# Designing a minibinder for an Activator of Hsp90 ATPase homologue domain

The target is an Activator of Hsp90 ATPase homologue 1/2-like C-terminal domain-containing protein from Balneolaceae.

Target sequence: MKAKSFDIFHFLVIKKDKKEVFDAITKPEHLNNWWPLKSSGEPKVGSEYNFYFGEEYDWYAEVIESVTNTSFHVRMTKSDKDWNPTSFGFELNDAEDGTEVTFQHTGWPSCNTHFKTASYCWAILLKNLKEYVEHDTIVPFEARS

Starting binder: SMKSMIRFYMAVFLFPFFARNGENLSPEVRELFEKLMEAMDNADEDDEEDEEELERLWDELLDALMRELSQ

Structure prediction before any mutation:
């Protein structure tokens, strides 16, 4: 067993309560507005999520932690490249005017180009999550607004 | 390879965003996206110069997106 793995961490504040943030990161109807093209799943330990990005990237993960409005973590069971066997998830804490979100993506086998690229892409994606939750339950991209 | 890595992260992280926002992306992001796609179509994975060019375009696109989302 390798003694070392690498982890990605991000921190952000979303100016909505924990329920709104938790719903956005766990419910497929919300996930589909800030991340995958389509998704399915329920935030119950042992349950399976699907994250669909197209025929070539049709991913699955198992819920390994779920505490309503507080934490949600999954382990990748079918994905690509270095993402197997990683886990990612969210810890939510109250802030004065919203929710403190700690994001982690753990268990990377090496600090390589995939790790570095994923870290950057997560930062971009998490800003999209923040905009989605704070400003519109339907992503108000200029295509329709 | 940079080509395969970009294809992967574009599909998982960026393409859903572009699909939802394509017509409303800034000119800078749209231009970088188009340049990257053209370079991807023409790149030889065994050519070091092509790999370096893909890396430069990828980094530029990610930087431009981060700036746009930070507005």
């Amino acid at each position: 067993m390798k003694a070392k793995s690498f982890d990605i961490f991000h921190f952000l504040v979303i100016k909505k309560d924990k329920k709104e943030v938790f719903d956005a990161i766990t419910k497929p109807e919300h996930l589909n507005n800030w991340w995958p093209l389509k998704s399915s799943g329920e935030p119950k330990v042992g349950s399976e999520y699907n994250f669909y990005f197209g025929e070539e990237y049709d991913w699955y993960a198992e819920v390994i932690e779920s505490v309503t409005n507080t934490s949600f973590h999954v382990r990748m069971t079918k994905s690509d490249k270095d993402w197997n066997p990683t886990s990612f998830g969210f810890e939510l804490n109250d802030a004065e005017d919203g929710t403190e979100v700690t994001f982690q993506h753990t268990g990377w086998p090496s600090c390589n180009t995939h790790f570095k690229t994923a870290s950057y892409c997560w930062a971009i994606l998490l800003k999209n999550l923040k905009e989605y939750v704070e400003h519109d339950t339907i992503v108000p991209f200029e295509a329709r607004s | 390879s940079m080509k395969s890595m970009i294809r992967f992260y574009m599909a998982v992280f960026l393409f859903p965003f572009f699909a939802r926002n394509g017509e409303n992306l800034s000119p800078e992001v749209r231009e970088l996206f188009e340049k990257l796609m053209e370079a991807m179509d023409n790149a030889d994975e065994d050519d070091e110069e092509d790999e370096e060019e893909l890396e430069r375009l990828w980094d530029e696109l990610l930087d431009a997106l981060m700036r746009e989302l930070s507005q």

Every structure, and every gain, loss or tie in binding, is computed rather than measured.

## Helix 1 and the adjoining loop

Problem: Where does a design changing binder tyrosine 9 to serine, asparagine 21 to valine and asparagine 24 to leucine stand against the starting sequence?

Solution: Behind it in predicted binding. Tyr9, in helix 1, hydrogen-bonds to target Trp83 and His114 and lies against Thr117, Ala118 and Cys121. Serine only grazes Thr117 and Cys121, while the other two new residues merely brush the target. Losing the ring probably matters, though the three mutations are not separated.

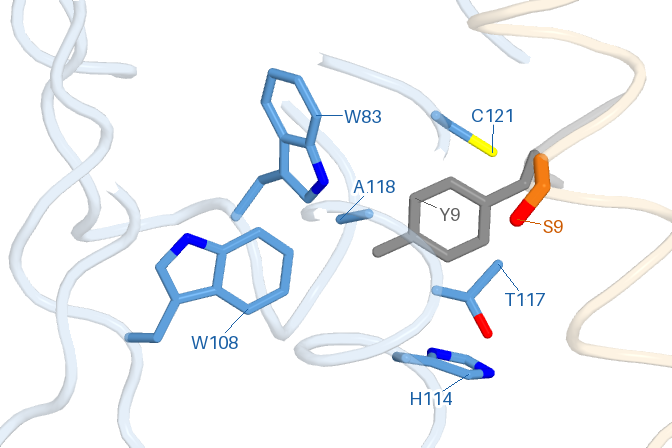
Tyrosine 9 to serine near target Trp83, His114 and Cys121, with the old side chain gray, the new one orange and target residues blue. The close-ups each come from a single predicted structure, whose polar contacts are dashed; a bond that most other predictions lack is treated as absent in the text.

Problem: Is the design with asparagine 21 to aspartate predicted to be the better binder?

Solution: No, it is predicted worse. Neither side chain holds a steady contact, so the cause is unclear. The binder shifts, and its Tyr9 stops packing against target Trp83.

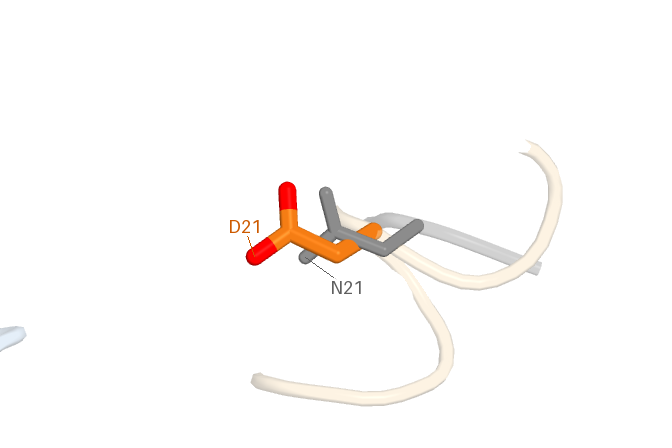
Asparagine 21 to aspartate, with the old binder overlaid on the new pose and no target residue near enough to draw.

Problem: Is predicted binding lower or higher after phenylalanine 13 to isoleucine, in helix 1?

Solution: Lower. Phe13 nestles among target Trp83, Cys121, Trp122 and Leu125. Isoleucine loses both tryptophans, suggesting that a shorter, branched side chain fits this hydrophobic pocket less well.

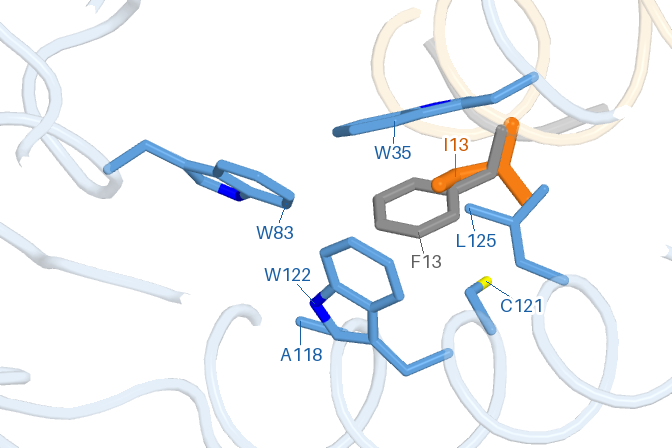
Phenylalanine 13 to isoleucine among target Trp83, Cys121, Trp122 and Leu125.

Problem: Does asparagine 24 to glycine, in the loop, raise, lower or preserve predicted binding?

Solution: It lowers it. Asn24 only skims target Phe141 and Arg144, and glycine has no lasting contact. The binder shifts and its Arg20 loses a hydrogen bond to the backbone of target Trp35, so the effect may be indirect.

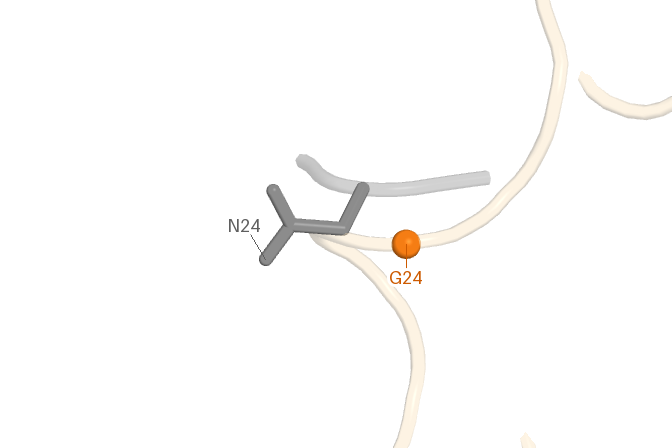
Asparagine 24 to glycine, with the old binder overlaid on the new pose and no target residue in range.

Problem: Would you expect methionine 5 to leucine, early in helix 1, to destabilise the complex?

Solution: No, the complex is predicted to be stabilised, and this design becomes the parent sequence. Both side chains rest on target Thr113, His114 and Thr117, so the contacts do not explain the gain. The less flexible leucine may cost less to hold in place.

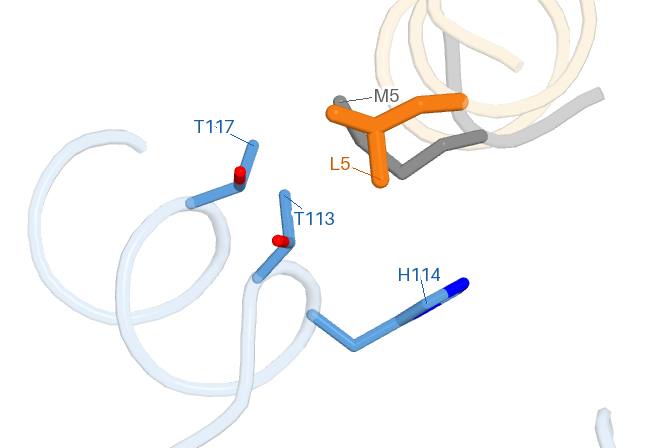
Methionine 5 to leucine beside target Thr113, His114 and Thr117.

Problem: Where does leucine 25 to tyrosine, in the loop, leave the design relative to the parent sequence?

Solution: Behind it in predicted binding. Leucine's faint contact with target Phe141 and Arg144 disappears. Binder Arg20 also loses contacts with target Asn32 and Asn33 while meeting Tyr132, so the larger ring may disturb its neighbourhood.

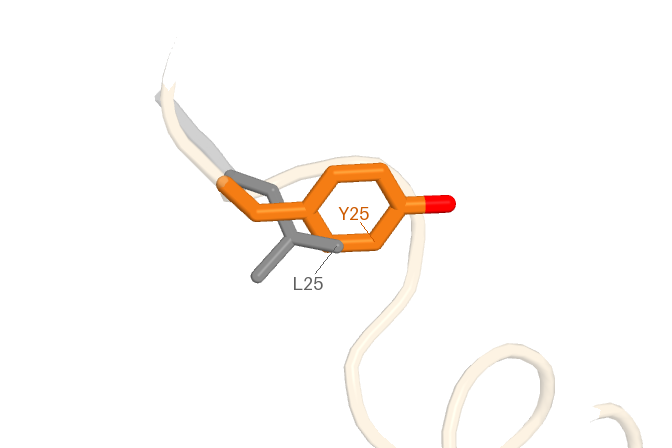
Leucine 25 to tyrosine, with the old binder overlaid on the new pose and no target residue nearby.

Problem: Is alanine 11 to methionine, in helix 1, predicted to make a better binder?

Solution: No, a worse one. Methionine touches only target Tyr57, as alanine does. The binder shifts and its Tyr9 no longer packs against target Trp83, perhaps because the extra bulk is hard to accommodate.

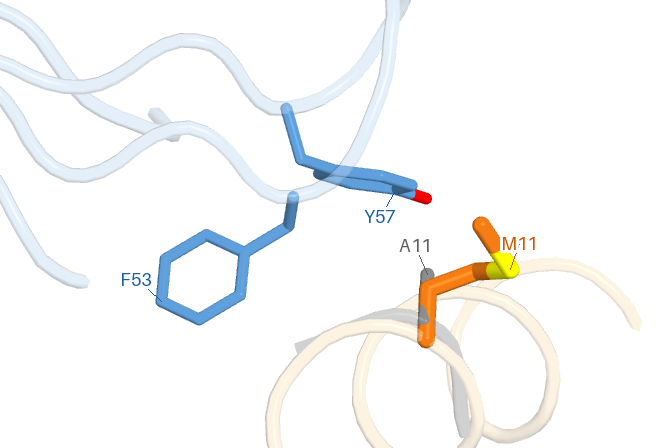
Alanine 11 to methionine beside target Phe53 and Tyr57.

## Across the binder's helices

Problem: Is predicted binding lower or higher after glutamate 68 to valine, in helix 3?

Solution: Neither; it is essentially the same, and the parent sequence stays. Valine gives up a salt bridge with target Arg144 and makes no steady contact. That charge pair apparently contributes little.

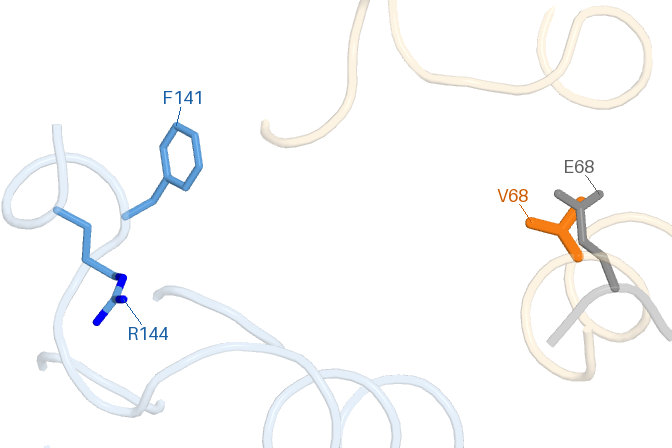
Glutamate 68 to valine near target Phe141 and Arg144.

Problem: Do arginine 20 to methionine, aspartate 63 to glutamate and leucine 69 to isoleucine together raise, lower or preserve predicted binding?

Solution: They raise it, and all three enter the parent sequence. Arg20, in helix 1, hydrogen-bonds to the target backbone at Asn32, Asn33, Trp35 and Pro36. In a shifted pose, methionine instead lies against target Trp34, Asn128, Thr137, Ile138 and Val139, a partly hydrophobic patch that plausibly suits it.

In helix 3, position 63 still only grazes target Tyr120, while Ile69 adds target Ala123 and Ile124 to leucine's contact with Lys127. No single mutation can take the credit.

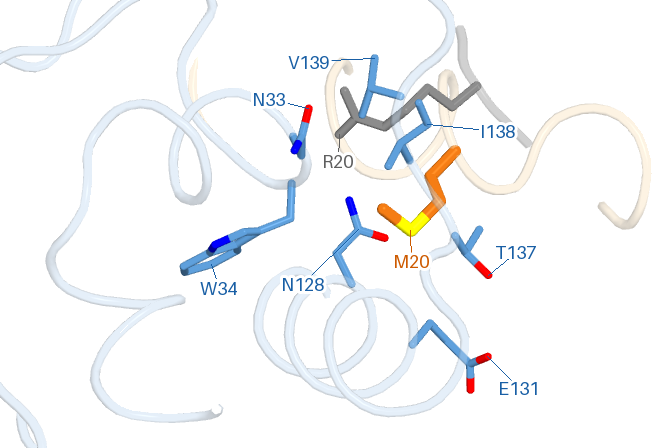
Arginine 20 to methionine near target Trp34, Asn128, Ile138 and Val139, with the old binder overlaid on the new pose.

Problem: Would you expect arginine 30 to glutamine, in helix 2, to destabilise the complex?

Solution: No, predicted stability stays about the same, and the mutation is not kept. Neither residue engages the target steadily, which probably explains the tie.

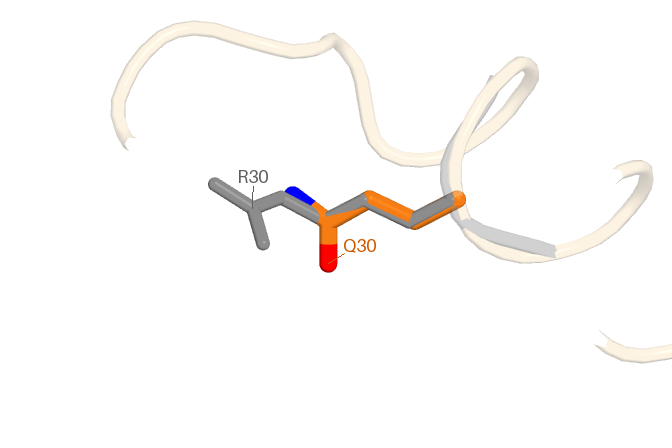
Arginine 30 to glutamine, with no target residue close enough to show.

## The contact face of helix 1 and its neighbours

Problem: Where does phenylalanine 13 to tyrosine place the design against the parent sequence?

Solution: Far behind in predicted binding. Tyrosine keeps all four pocket contacts and even hydrogen-bonds to target Trp122. Crowding, or burial of the polar hydroxyl, may cost more than that bond repays.

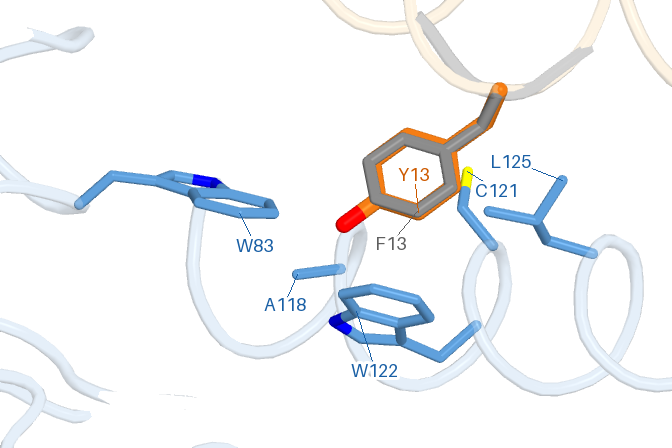
Phenylalanine 13 to tyrosine among target Trp83, Cys121, Trp122 and Leu125.

Problem: Is the design with phenylalanine 13 to serine predicted to be the better binder?

Solution: No, it is predicted worse. Serine still touches target Cys121 and Leu125 but reaches neither Trp83 nor Trp122. Small and polar, it probably leaves the pocket underfilled.

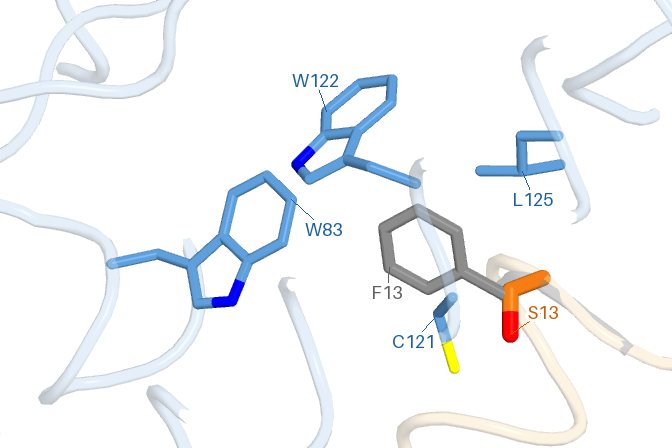
Phenylalanine 13 to serine with target Trp83, Cys121, Trp122 and Leu125.

Problem: Is predicted binding lower or higher after phenylalanine 13 to leucine?

Solution: Lower. Leucine keeps target Trp83, Cys121 and Trp122, and trades Leu125 for Trp35. Taken together, the four substitutions suggest that the pocket prefers a flat, nonpolar ring of phenylalanine's size.

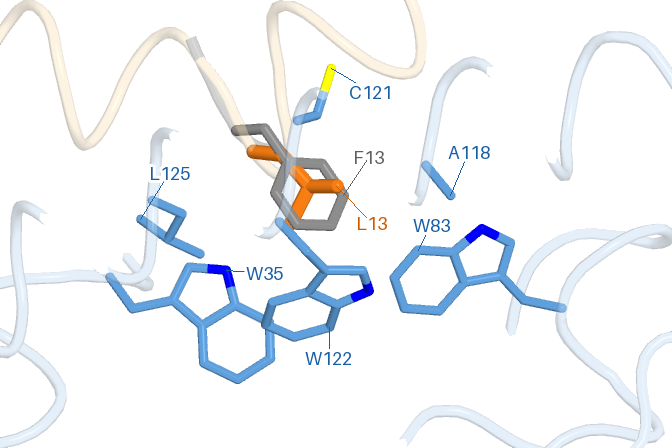
Phenylalanine 13 to leucine among target Trp35, Trp83, Trp122 and Leu125.

Problem: Does methionine 20 to lysine raise, lower or preserve predicted binding?

Solution: It lowers it. Lysine still touches target Asn128 and hydrogen-bonds to the Thr137 backbone, but loses Trp34, Ile138 and Val139. This patch seems to prefer nonpolar packing to a charged tip.

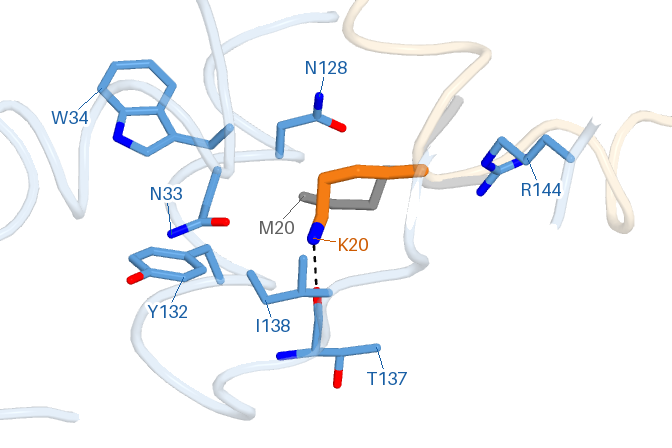
Methionine 20 to lysine near target Trp34, Asn128, Thr137 and Ile138.

Problem: Would you expect valine 12 to leucine, phenylalanine 15 to tyrosine and leucine 62 to valine together to destabilise the complex?

Solution: Yes, it is predicted to be destabilised. Leu12 keeps valine's backbone hydrogen bond to target Trp35 and its packing against Phe53, Tyr57 and Trp59, and adds Trp83. Position 15 has no steady partner either way, and position 62, in helix 3, still meets target Tyr120. Binder Trp58 loses its hydrogen bond to target Thr117, but the contacts single out no culprit.

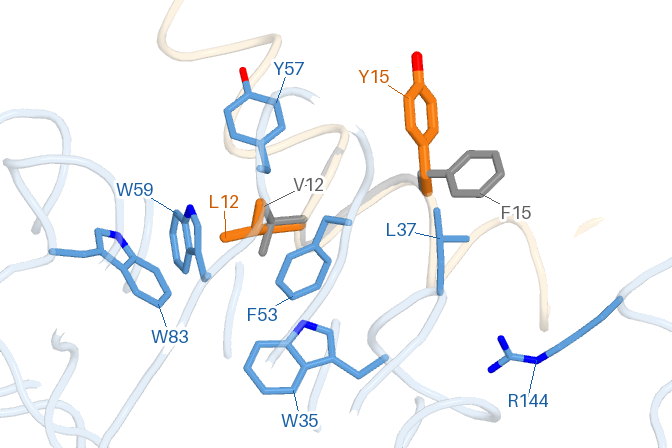
Valine 12 to leucine and phenylalanine 15 to tyrosine, with target Trp35, Phe53, Tyr57, Trp59 and Trp83.

Problem: Where does phenylalanine 17 to threonine leave the design relative to the parent sequence?

Solution: Far behind in predicted binding. Phe17 lies against target Ile124 and Lys127; threonine keeps Ile124, loses Lys127 and hydrogen-bonds to Asn128. Binder Pro16 and Asn21 both lose their hydrogen bonds to target Asn128. The new bond seems a poor exchange for those two and the ring's broad surface.

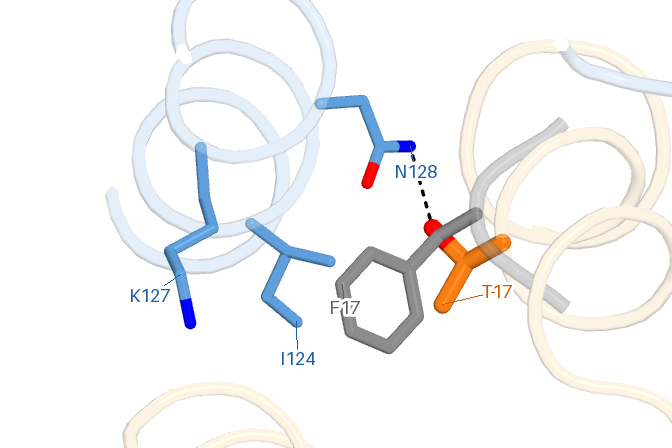
Phenylalanine 17 to threonine beside target Ile124, Lys127 and Asn128.

Problem: Is phenylalanine 15 to tyrosine alone predicted to make a better binder?

Solution: No, it is predicted comparable and is not kept. Neither ring has a steady target contact. This suggests that the earlier loss with this mutation comes from position 12, position 62 or the combination.

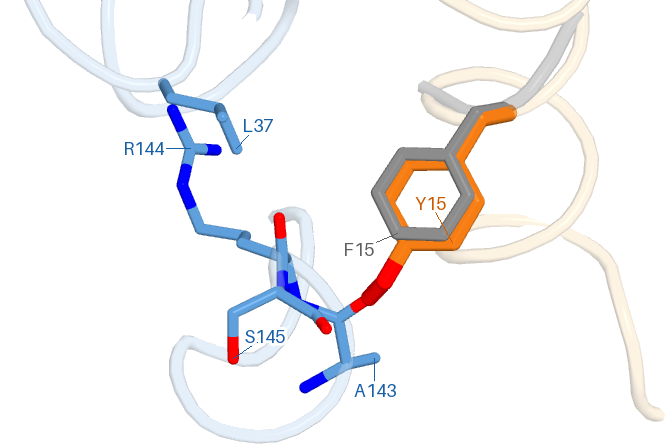
Phenylalanine 15 to tyrosine near target Leu37, Ala143, Arg144 and Ser145.

Problem: Is predicted binding lower or higher after phenylalanine 8 to methionine?

Solution: Higher, and the mutation is kept. Both residues make a backbone hydrogen bond to target Tyr57 and sit against Tyr57, Trp59, Asp80, Trp83 and His114. The unchanged partners leave the gain unexplained, although flexible methionine may settle more easily among these rings.

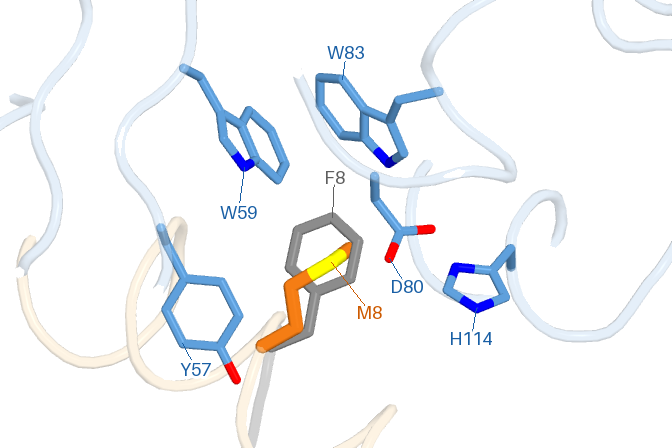
Phenylalanine 8 to methionine among target Tyr57, Trp59, Asp80, Trp83 and His114.

## What the target wants from a binder

The best design carries Leu5, Met8, Met20, Glu63 and Ile69. It is predicted to bind far better than the starting sequence, with a confidently modelled interface.

Final binder: SMKSLIRMYMAVFLFPFFAMNGENLSPEVRELFEKLMEAMDNADEDDEEDEEELERLWDELLEALMREISQ

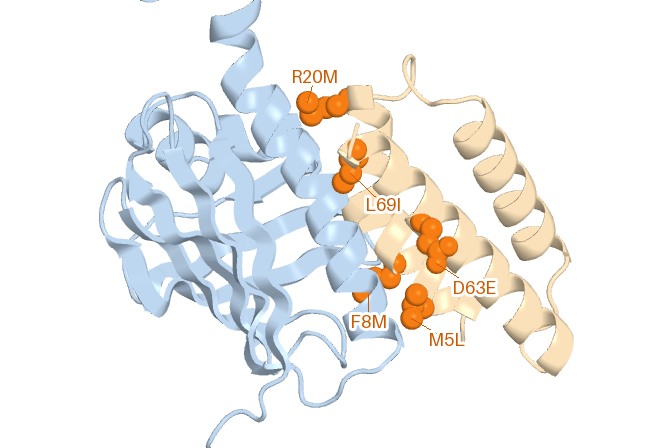
The final complex, with the target pale blue, the binder pale orange and side chains that differ from the start as orange spheres.

The predictions favor a largely hydrophobic face on binder helix 1. They prefer leucine at 5 against target Thr113, His114 and Thr117, methionine at 8 among the target's aromatic rings, and phenylalanine at 13 between target Trp83 and Trp122. They also favor phenylalanine at 17 on target Ile124 and methionine at 20 beside target Trp34. Binder Tyr9, which hydrogen-bonds to target Trp83 and His114, and the compact Val12 look worth keeping, though neither is mutated alone.

Binder helix 3 adds Trp58, Leu62, Leu65, Met66 and Ile69 along the target helix from Thr117 to Lys127, and binder Asp59 pairs with target Lys116. Their individual contributions are untested.

The tested changes at binder positions 15, 30 and 68 make little predicted difference. The predictions argue against extra bulk at 11, any of the four replacements at 13, threonine at 17 and lysine at 20, even where a new hydrogen bond forms. They also advise care at 21, 24 and 25, where mutations weaken predicted binding despite little direct contact.